Scientist: A phenylalanine sits in a loop of this target, next to a hydrophobic patch of helices and strands. The protein is an ADP-ribosyl cyclase/cyclic ADP-ribose hydrolase from Vitis, or possibly one domain of it.

The target sequence is: MASTSNPKRPSSSSNSKWRYDVVLSFRGEDTRNNFTSHLYKALDHANIETFIDDEGLPRGEEIAPELLKAIEGSRIALIVFSKTYAHSKWCLDELVKIMECEKEKGQQVFPIFYHVEPSEVRNQTGIYGEAFNNHERNADEEKKKKKIEQWRTALRKAGNLSGFPLQDR

Our starting minibinder, 66 residues long, is: EEEEERRRRIEREMEKIVIKAMIALIKTFLKAKDAGNISPDAFNAIYADFPAKFKRELKKFRKKRQ

Modelled complex:
């Protein structure tokens, strides 16, 4: 006896549409109330449909489903690489997903180097290196070590992208 | 204290210029994609030149605002 079900509704149109023009990835502690807020308002004023994460709500260890959908459904990801971006496991998890979408779906990624050098991001040196010393010191499982390597790979790729410089030079 | 306030004002103006440049690039990208007029190679070439163009505009802005 066959247990497969028959679909009753024929597929008649494409449902592959972007949900947003832009998704913002940023460290709220560094930029929520200054640069990123100003950027979001400018995007909104220009009628660019933008997703910004509400950082004021408590979070667990996993990326919220709404944020995952926004990352997957955005045409452009803007990443604000700021001083403490790499200290946040949440930001790093978001970055990994963004770089997967860049590779798999052709999502355009524009890094913003906000008072950090691209080489610091690419090579995890300076304060980014300090962040990874902490992550590695706390890694006690093979699963956590693999996640740290995923984070490093994503930073290396993003740090090699041409981006928007905002350094004191 | 006057020096610090001038520095803050310059920083705010620089951020406005950066944000304006980002909006313009994003609009150009979205229009090109919607129109089917840009290949990935052509867009990447335009984007690769953007940091140098932007730094030149920042230098001009700083000189005029001395």
């Amino acid at each position: 006896m066959a247990s497969t079900s028959n679909p009753k509704r024929p597929s008649s149109s494409s449902n592959s549409k972007w949900r947003y023009d832009v998704v913002l990835s940023f460290r709220g502690e560094d930029t929520r109330n200054n640069f990123t807020s100003h950027l979001y308002k400018a995007l909104d004023h220009a009628n660019i449909e933008t997703f910004i994460d509400d950082e004021g709500l408590p979070r667990g260890e996993e990326i919220a489903p709404e944020l995952l959908k926004a990352i997957e459904g955005s045409r452009i990801a803007l990443i604000v690489f700021s001083k403490t971006y790499a200290h946040s496991k949440w930001c790093l998890d978001e970055l990994v997903k963004i770089m997967e979408c860049e590779k798999e779906k052709g999502q355009q990624v524009f890094p913003i180097f906000y008072h950090v050098e691209p080489s610091e991001v690419r090579n995890q040196t300076g304060i980014y290196g300090e962040a990874f010393n902490n992550h590695e010191r706390n890694a006690d499982e093979e699963k956590k070590k693999k996640k740290i390597e995923q984070w490093r790979t994503a930073l290396r790729k993003a740090g090699n992208l041409s981006g928007f410089p905002l350094q004191d030079r | 204290e006057e020096e610090e306030e001038r520095r803050r004002r310059i920083e705010r103006e620089m951020e406005k210029i950066v944000i304006k440049a980002m909006i313009a690039l994003i609009k150009t990208f979205l229009k090109a994609k919607d129109a089917g007029n840009i290949s990935p190679d052509a867009f990447n070439a335009i984007y690769a030149d953007f940091p140098a163009k932007f730094k030149r505009e920042l230098k001009k802005f700083r000189k005029k605002r001395q």

How do they meet?

Colleague: All structures and binding outcomes here are model predictions, with no assay behind them. That phenylalanine is the target's F164. The binder's first helix lies across the patch, with M22 and L25 against F164, while its second helix touches F164 and the surrounding loop. Mutations are always in the binder, and the partners I name for them are the target's.

Scientist: What happens with I19->E, M22->W, D34->S and Y47->D?

Colleague: Predicted binding is far weaker, and no reliable pose emerges. I19 normally rests on the target's F35, H38 and L39, and M22 on L39, I112 and F164. Burying a charge or a bulky ring there is plausibly costly, though D34's salt bridge to R75 and Y47's ring go too.

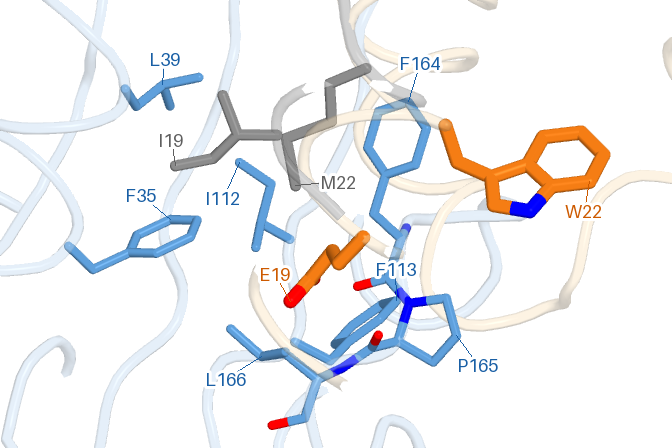
M22->W and I19->E laid onto the earlier pose near the target's F35, L39, I112 and F164, with old side chains gray, new ones orange and target residues blue. Here and below, any dashes link polar atoms that lie close in one sampled model; the discussion ignores those that don't recur across predictions.

Scientist: And F29->W, D49->R, P51->K and F54->D?

Colleague: This variant is predicted to bind more tightly and becomes the working design. W29 covers the target's I76 and Q108, as F29 did, while second-helix positions 49, 51 and 54 have no lasting contact. The binder's R12 gains a hydrogen bond to H38, but Y47 loses one to S162. A larger ring or the removal of a helix proline might help, though neither is tested alone.

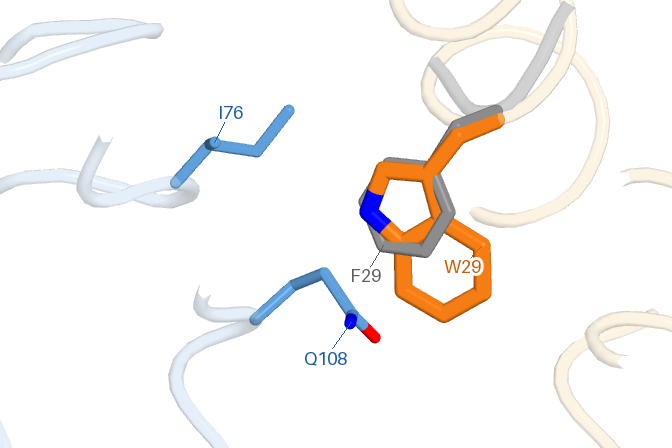
F29->W beside the target's I76 and Q108.

Scientist: Next come I23->V, L30->Y and R56->E.

Colleague: The predicted effect is strongly negative. V23 keeps the target's A42 and L43, and position 56 stays off the interface. Y30, however, holds only D21, where leucine also reached R75 and I76, and the binder's D34 loses its salt bridge. Tyrosine may fit this end of the helix poorly.

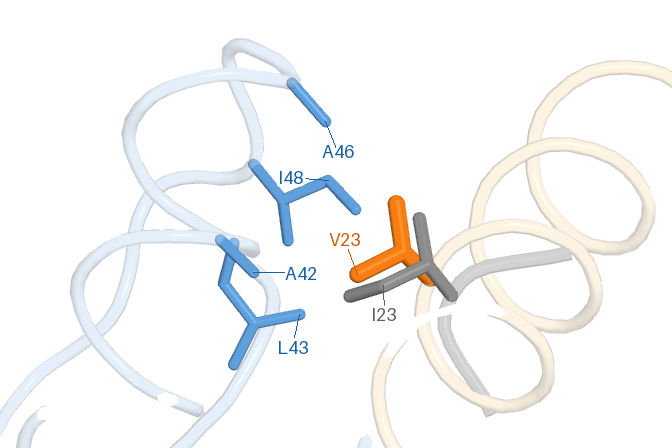
I23->V near the target's A42, L43, A46 and I48.

Scientist: How about L25->Q, K33->N and R65->M?

Colleague: Predicted binding is weaker. Q25 still lies against the target's F110 and F164, but a polar amide probably suits those rings less than leucine does. The other two positions have little or no contact, and the binder's R12 lets go of H38.

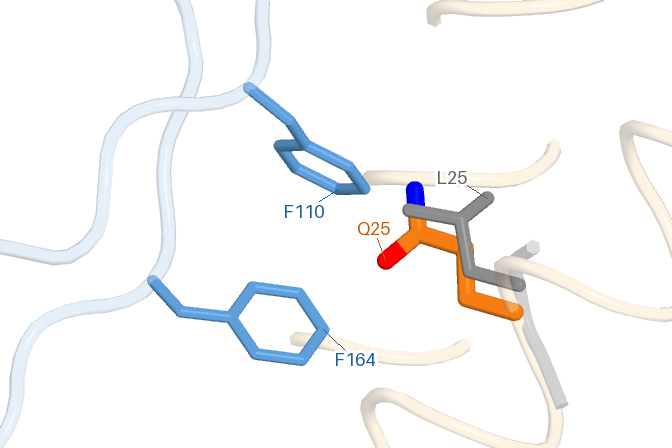
L25->Q against the target's F110 and F164.

Scientist: What of I23->V, I26->F and D34->F?

Colleague: They are computed to be highly unfavorable, leaving no trustworthy pose. In the working design, I26 fits among the target's I48, I76 and L78, where a rigid ring may lack room. Phenylalanine at 34 also cannot pair with R75, so the cause is uncertain.

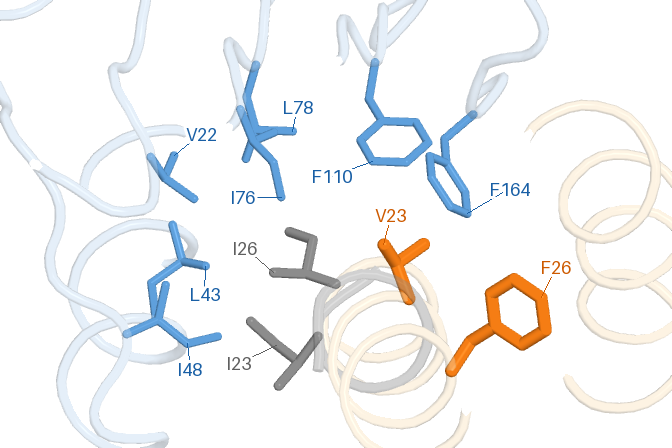
I26->F and I23->V laid onto the earlier pose near the target's L43, I48, I76 and L78.

Scientist: Then M14->E, V18->L and F43->T?

Colleague: Predicted binding is stronger, and all three are carried into the working design. L18 keeps the target's F164 and L166 and extends to R169, with which E14 makes a backbone hydrogen bond. T43 gives up most of the old ring's packing, but the binder's Y47 settles against F110 and F164, and its L58 meets R169. A fuller grip on this loop may explain the gain, despite R12 leaving H38.

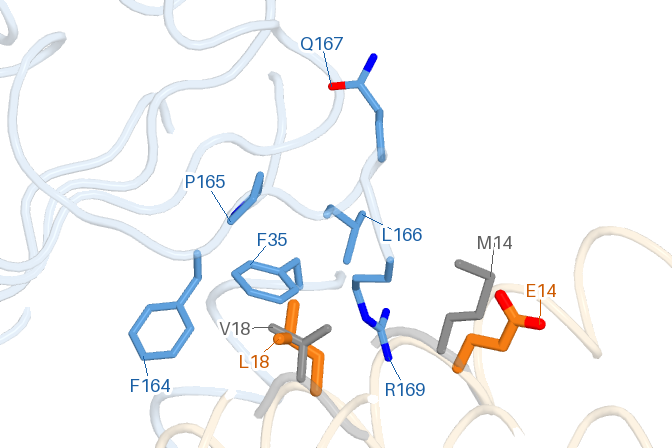
V18->L and M14->E near the target's F164, L166 and R169.

Scientist: What do E15->L, K27->S, T43->E and R62->Q do?

Colleague: That variant is far inferior by the score, with no dependable pose. Leucine cannot make E15's hydrogen bond to the target's Y114, and serine is probably too short to replace K27 against I48. Either could matter, whereas positions 43 and 62 only graze the target in the working design.

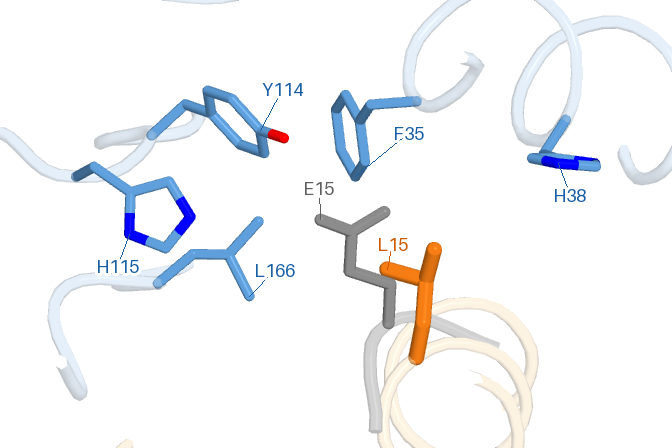
E15->L near the target's F35, H38 and Y114.

Scientist: Take I17->A, I23->E, L30->V and Y47->H.

Colleague: Binding is predicted to be much weaker, and the placement is again uncertain. E23 would bring a charge to the target's nonpolar A42 and L43, a likely penalty. The same round shortens L30 and puts a more polar ring where Y47 meets F110 and F164, so blame cannot be assigned.

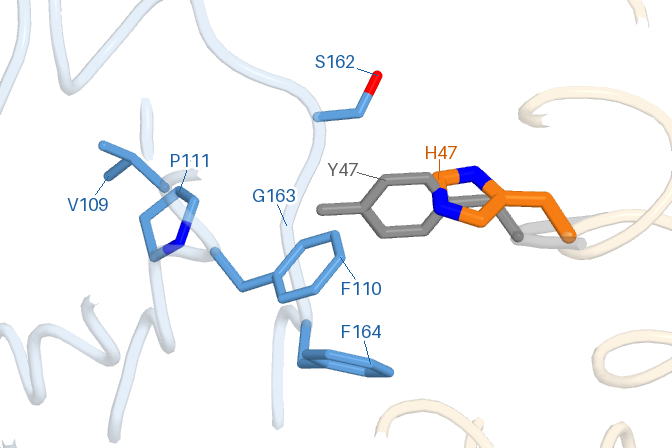
Y47->H laid onto the earlier pose near the target's F110, S162, G163 and F164.

Scientist: And I26->V, W29->F and Y47->L?

Colleague: Predicted binding is essentially unchanged, so the working design stays. V26 loses the target's L78, F29 loses F110, and L47 drops the hydrogen bond to S162's backbone, but all remain hydrophobic and in contact. The binder's K51 gains a hydrogen bond to G163's backbone and L18 reaches F35, which may compensate.

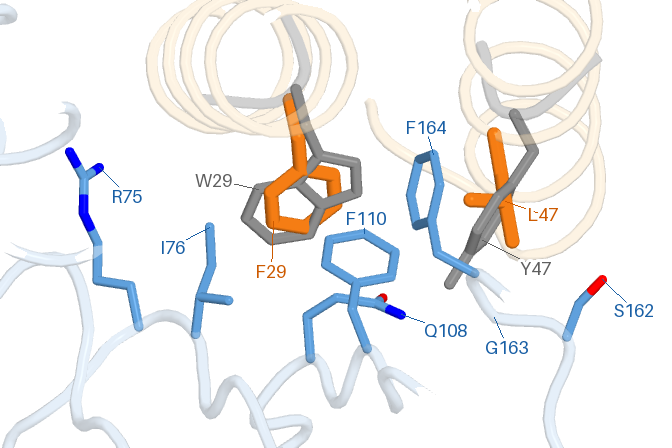
Y47->L and W29->F near the target's I76, Q108, F110 and F164.

Scientist: What comes of L30->F, A32->M and D34->R?

Colleague: The predicted effect is negative. F30 keeps leucine's partners, the target's D21, R75 and I76, and M32 has no steady contact. R34 gives up the salt bridge and puts a positive charge near R75, the most evident explanation, although it is not isolated.

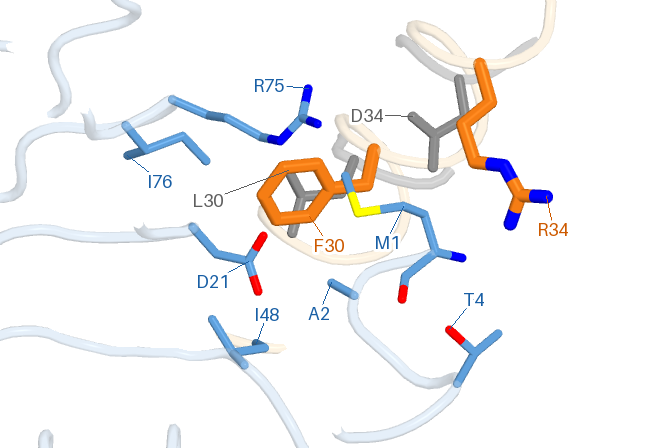
L30->F and D34->R near the target's D21, R75 and I76.

Scientist: Suppose we make E15->R, Y47->F and R62->Q.

Colleague: The result is predicted to bind more weakly. R15 lies on the target's F35 and H38 without bonding to Y114. F47 retains tyrosine's packing but not its hydrogen bond to S162. Since that bond also went in the neutral round with L47, I suspect position 15 more.

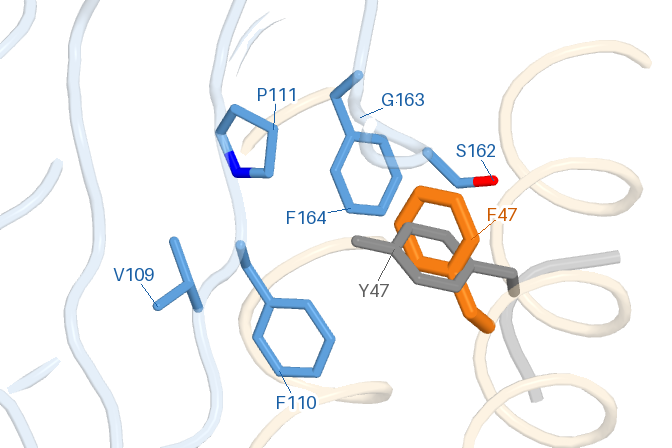
Y47->F beside the target's F110, S162, G163 and F164.

Scientist: How do I19->V, I23->V and Y47->W fare?

Colleague: They are inferior by the score. V19 no longer reaches the target's H38, V23 keeps its partners with a smaller side chain, and W47 packs much like tyrosine, without the hydrogen bond. Trimming both isoleucines may leave the first helix less snug.

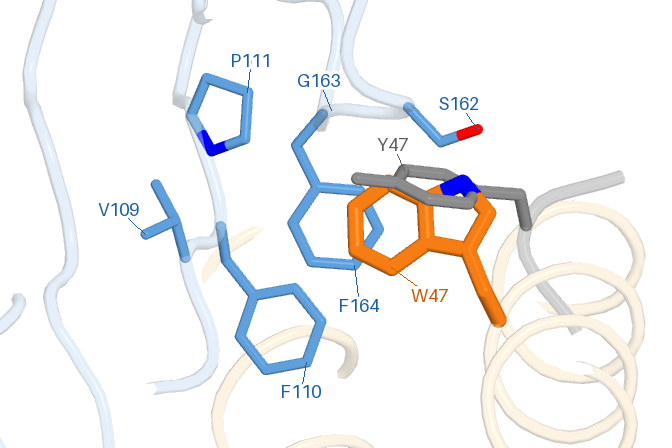
Y47->W beside the target's F110, S162, G163 and F164.

Scientist: Now I17->L, I26->T and L30->V.

Colleague: Predicted binding is far weaker. The pose shifts, T26 loses the target's L78, and V30 keeps only R75, while position 17 had little contact to lose. Valine at 26 also lost L78 in a neutral round, so threonine's polarity or the shorter residue at 30 seems more likely responsible.

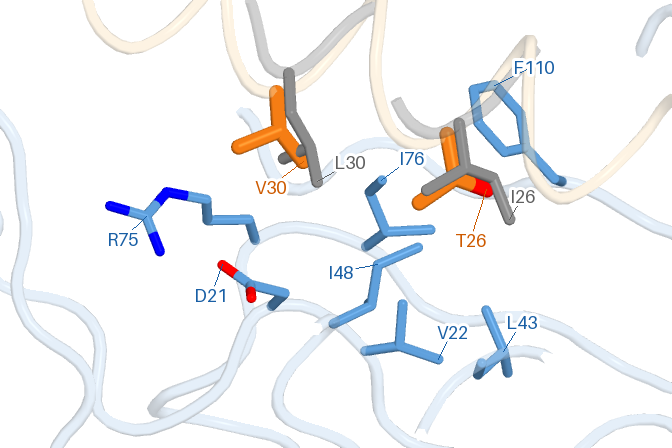
I26->T and L30->V near the target's D21, I48, R75 and I76.

Scientist: What about E15->Y, L18->I, L30->A and R62->E?

Colleague: Together they are computed to be very unfavorable, and no pose is convincing. Alanine removes most of the side chain that covered the target's D21, R75 and I76. Meanwhile, tyrosine replaces the carboxylate that bonded to Y114, and isoleucine changes the shape facing L166. Any of these could contribute.

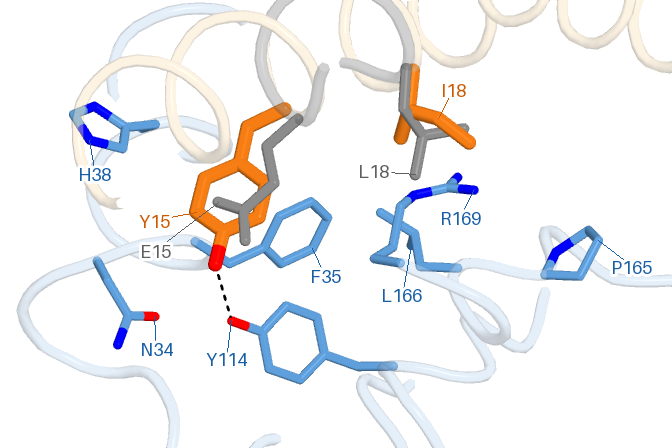
E15->Y and L18->I near the target's F35, Y114, L166 and R169.

Scientist: And E14->Q, L18->K, I19->N and L25->F?

Colleague: The predicted effect is large and negative. Q14 lets go of the target's R169, K18 leaves F164 and bonds to P165's backbone, and N19 only brushes F35, H38 and L39. F25 keeps its partners. The binder's R62 gains a salt bridge to D168 while its D54 loses one to R169. New polar bonds apparently cannot replace the hydrophobic packing.

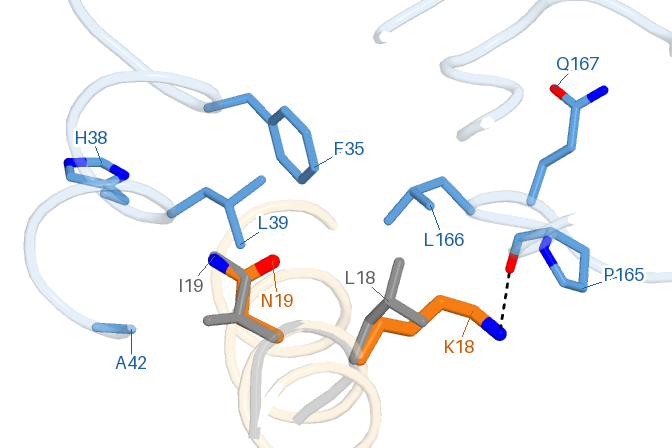
L18->K and I19->N near the target's F35, H38, L39 and P165.

Scientist: Consider E15->D, I19->W, L25->K and L58->S.

Colleague: This variant is predicted to bind much more weakly. D15 preserves the bond to the target's Y114, and W19 and K25 touch the same partners as before. But the pose moves, and positions 14, 18 and 58 all lose R169. Bulk at 19 or a charge against F110 and F164 may displace the helix.

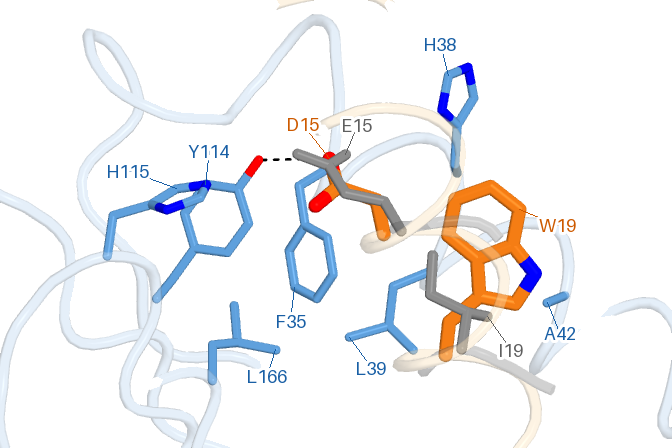
I19->W and E15->D near the target's F35, H38, L39 and Y114.

Scientist: What follows from I26->T, L30->M and T43->S?

Colleague: Predicted binding is much weaker. In a shifted pose, T26 holds only the target's I48, M30 exchanges R75 and I76 for I48, and S43 has no steady contact. The binder's M22 also leaves L39. As with the earlier T26 variant, a hydroxyl may sit badly in this nonpolar pocket, but position 30 changes both times.

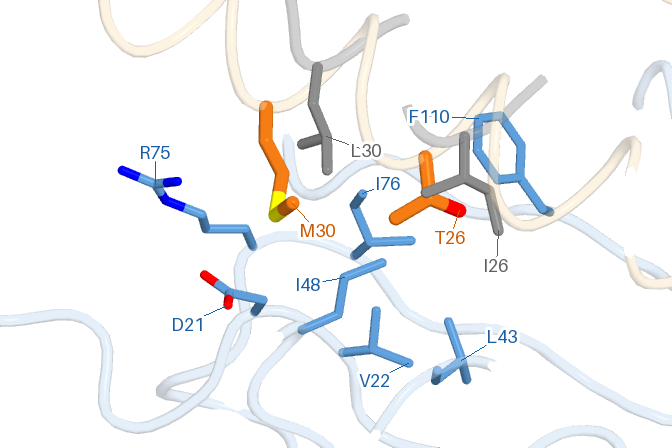
L30->M and I26->T near the target's D21, I48, R75 and I76.

Scientist: And E14->Q, E15->I, W29->I and R62->Y?

Colleague: They are computed to be unfavorable. Q14 keeps the backbone hydrogen bond with the target's R169, and Y62 merely skims that residue. I15 rests on F35 and L166 but cannot bond to Y114, and I29 loses Q108. Those losses are the likeliest causes.

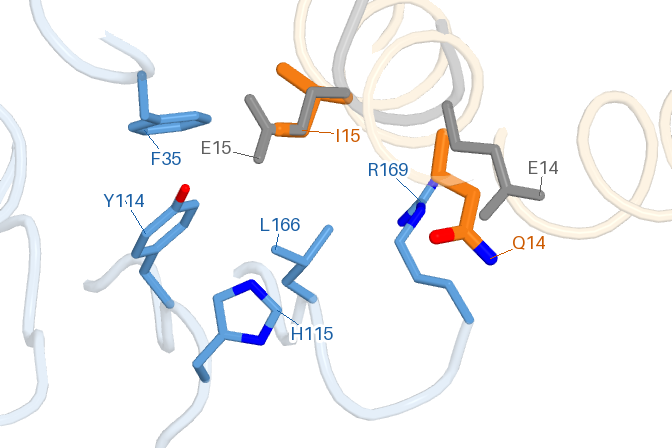
E15->I and E14->Q near the target's F35, Y114, L166 and R169.

Scientist: Which design comes out best overall?

Colleague: The one carrying F29->W, D49->R, P51->K and F54->D, plus M14->E, V18->L and F43->T. It is predicted to bind far more tightly than the start, with a confidently modelled interface.

Its sequence is: EEEEERRRRIEREEEKILIKAMIALIKTWLKAKDAGNISPDATNAIYARFKAKDKRELKKFRKKRQ

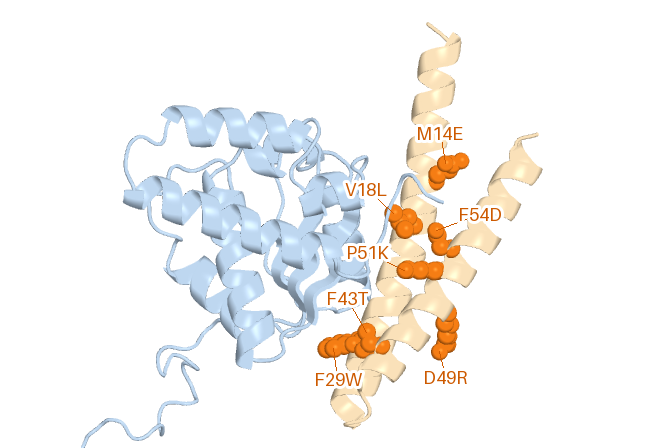
The final complex, with the target pale blue, the binder pale orange and side chains that differ from the start as orange spheres.

Scientist: So what does this target want from a binder?

Colleague: The predictions favor a continuous hydrophobic face on the first helix. The binder's L18, M22 and L25 surround the target's F164, I19 meets F35 and L39, I23 meets A42 and L43, and I26 and L30 cover the region around I76. They favor an aromatic residue at 29 and a sizeable hydrophobic one at 47, against the target's F110 and F164. Smaller residues at 26, 29 and 47 are tolerated together, as valine, phenylalanine and leucine.

At the edges, they favor the binder's E15 bonding to Y114, D34 pairing with R75, and E14, D54 and L58 engaging R169. Avoid polar or charged side chains in the hydrophobic face, large rings at 19, 22 and 26, replacing L30, and reversing the charge at 15 or 34. Because every round combines mutations, these preferences remain inferences.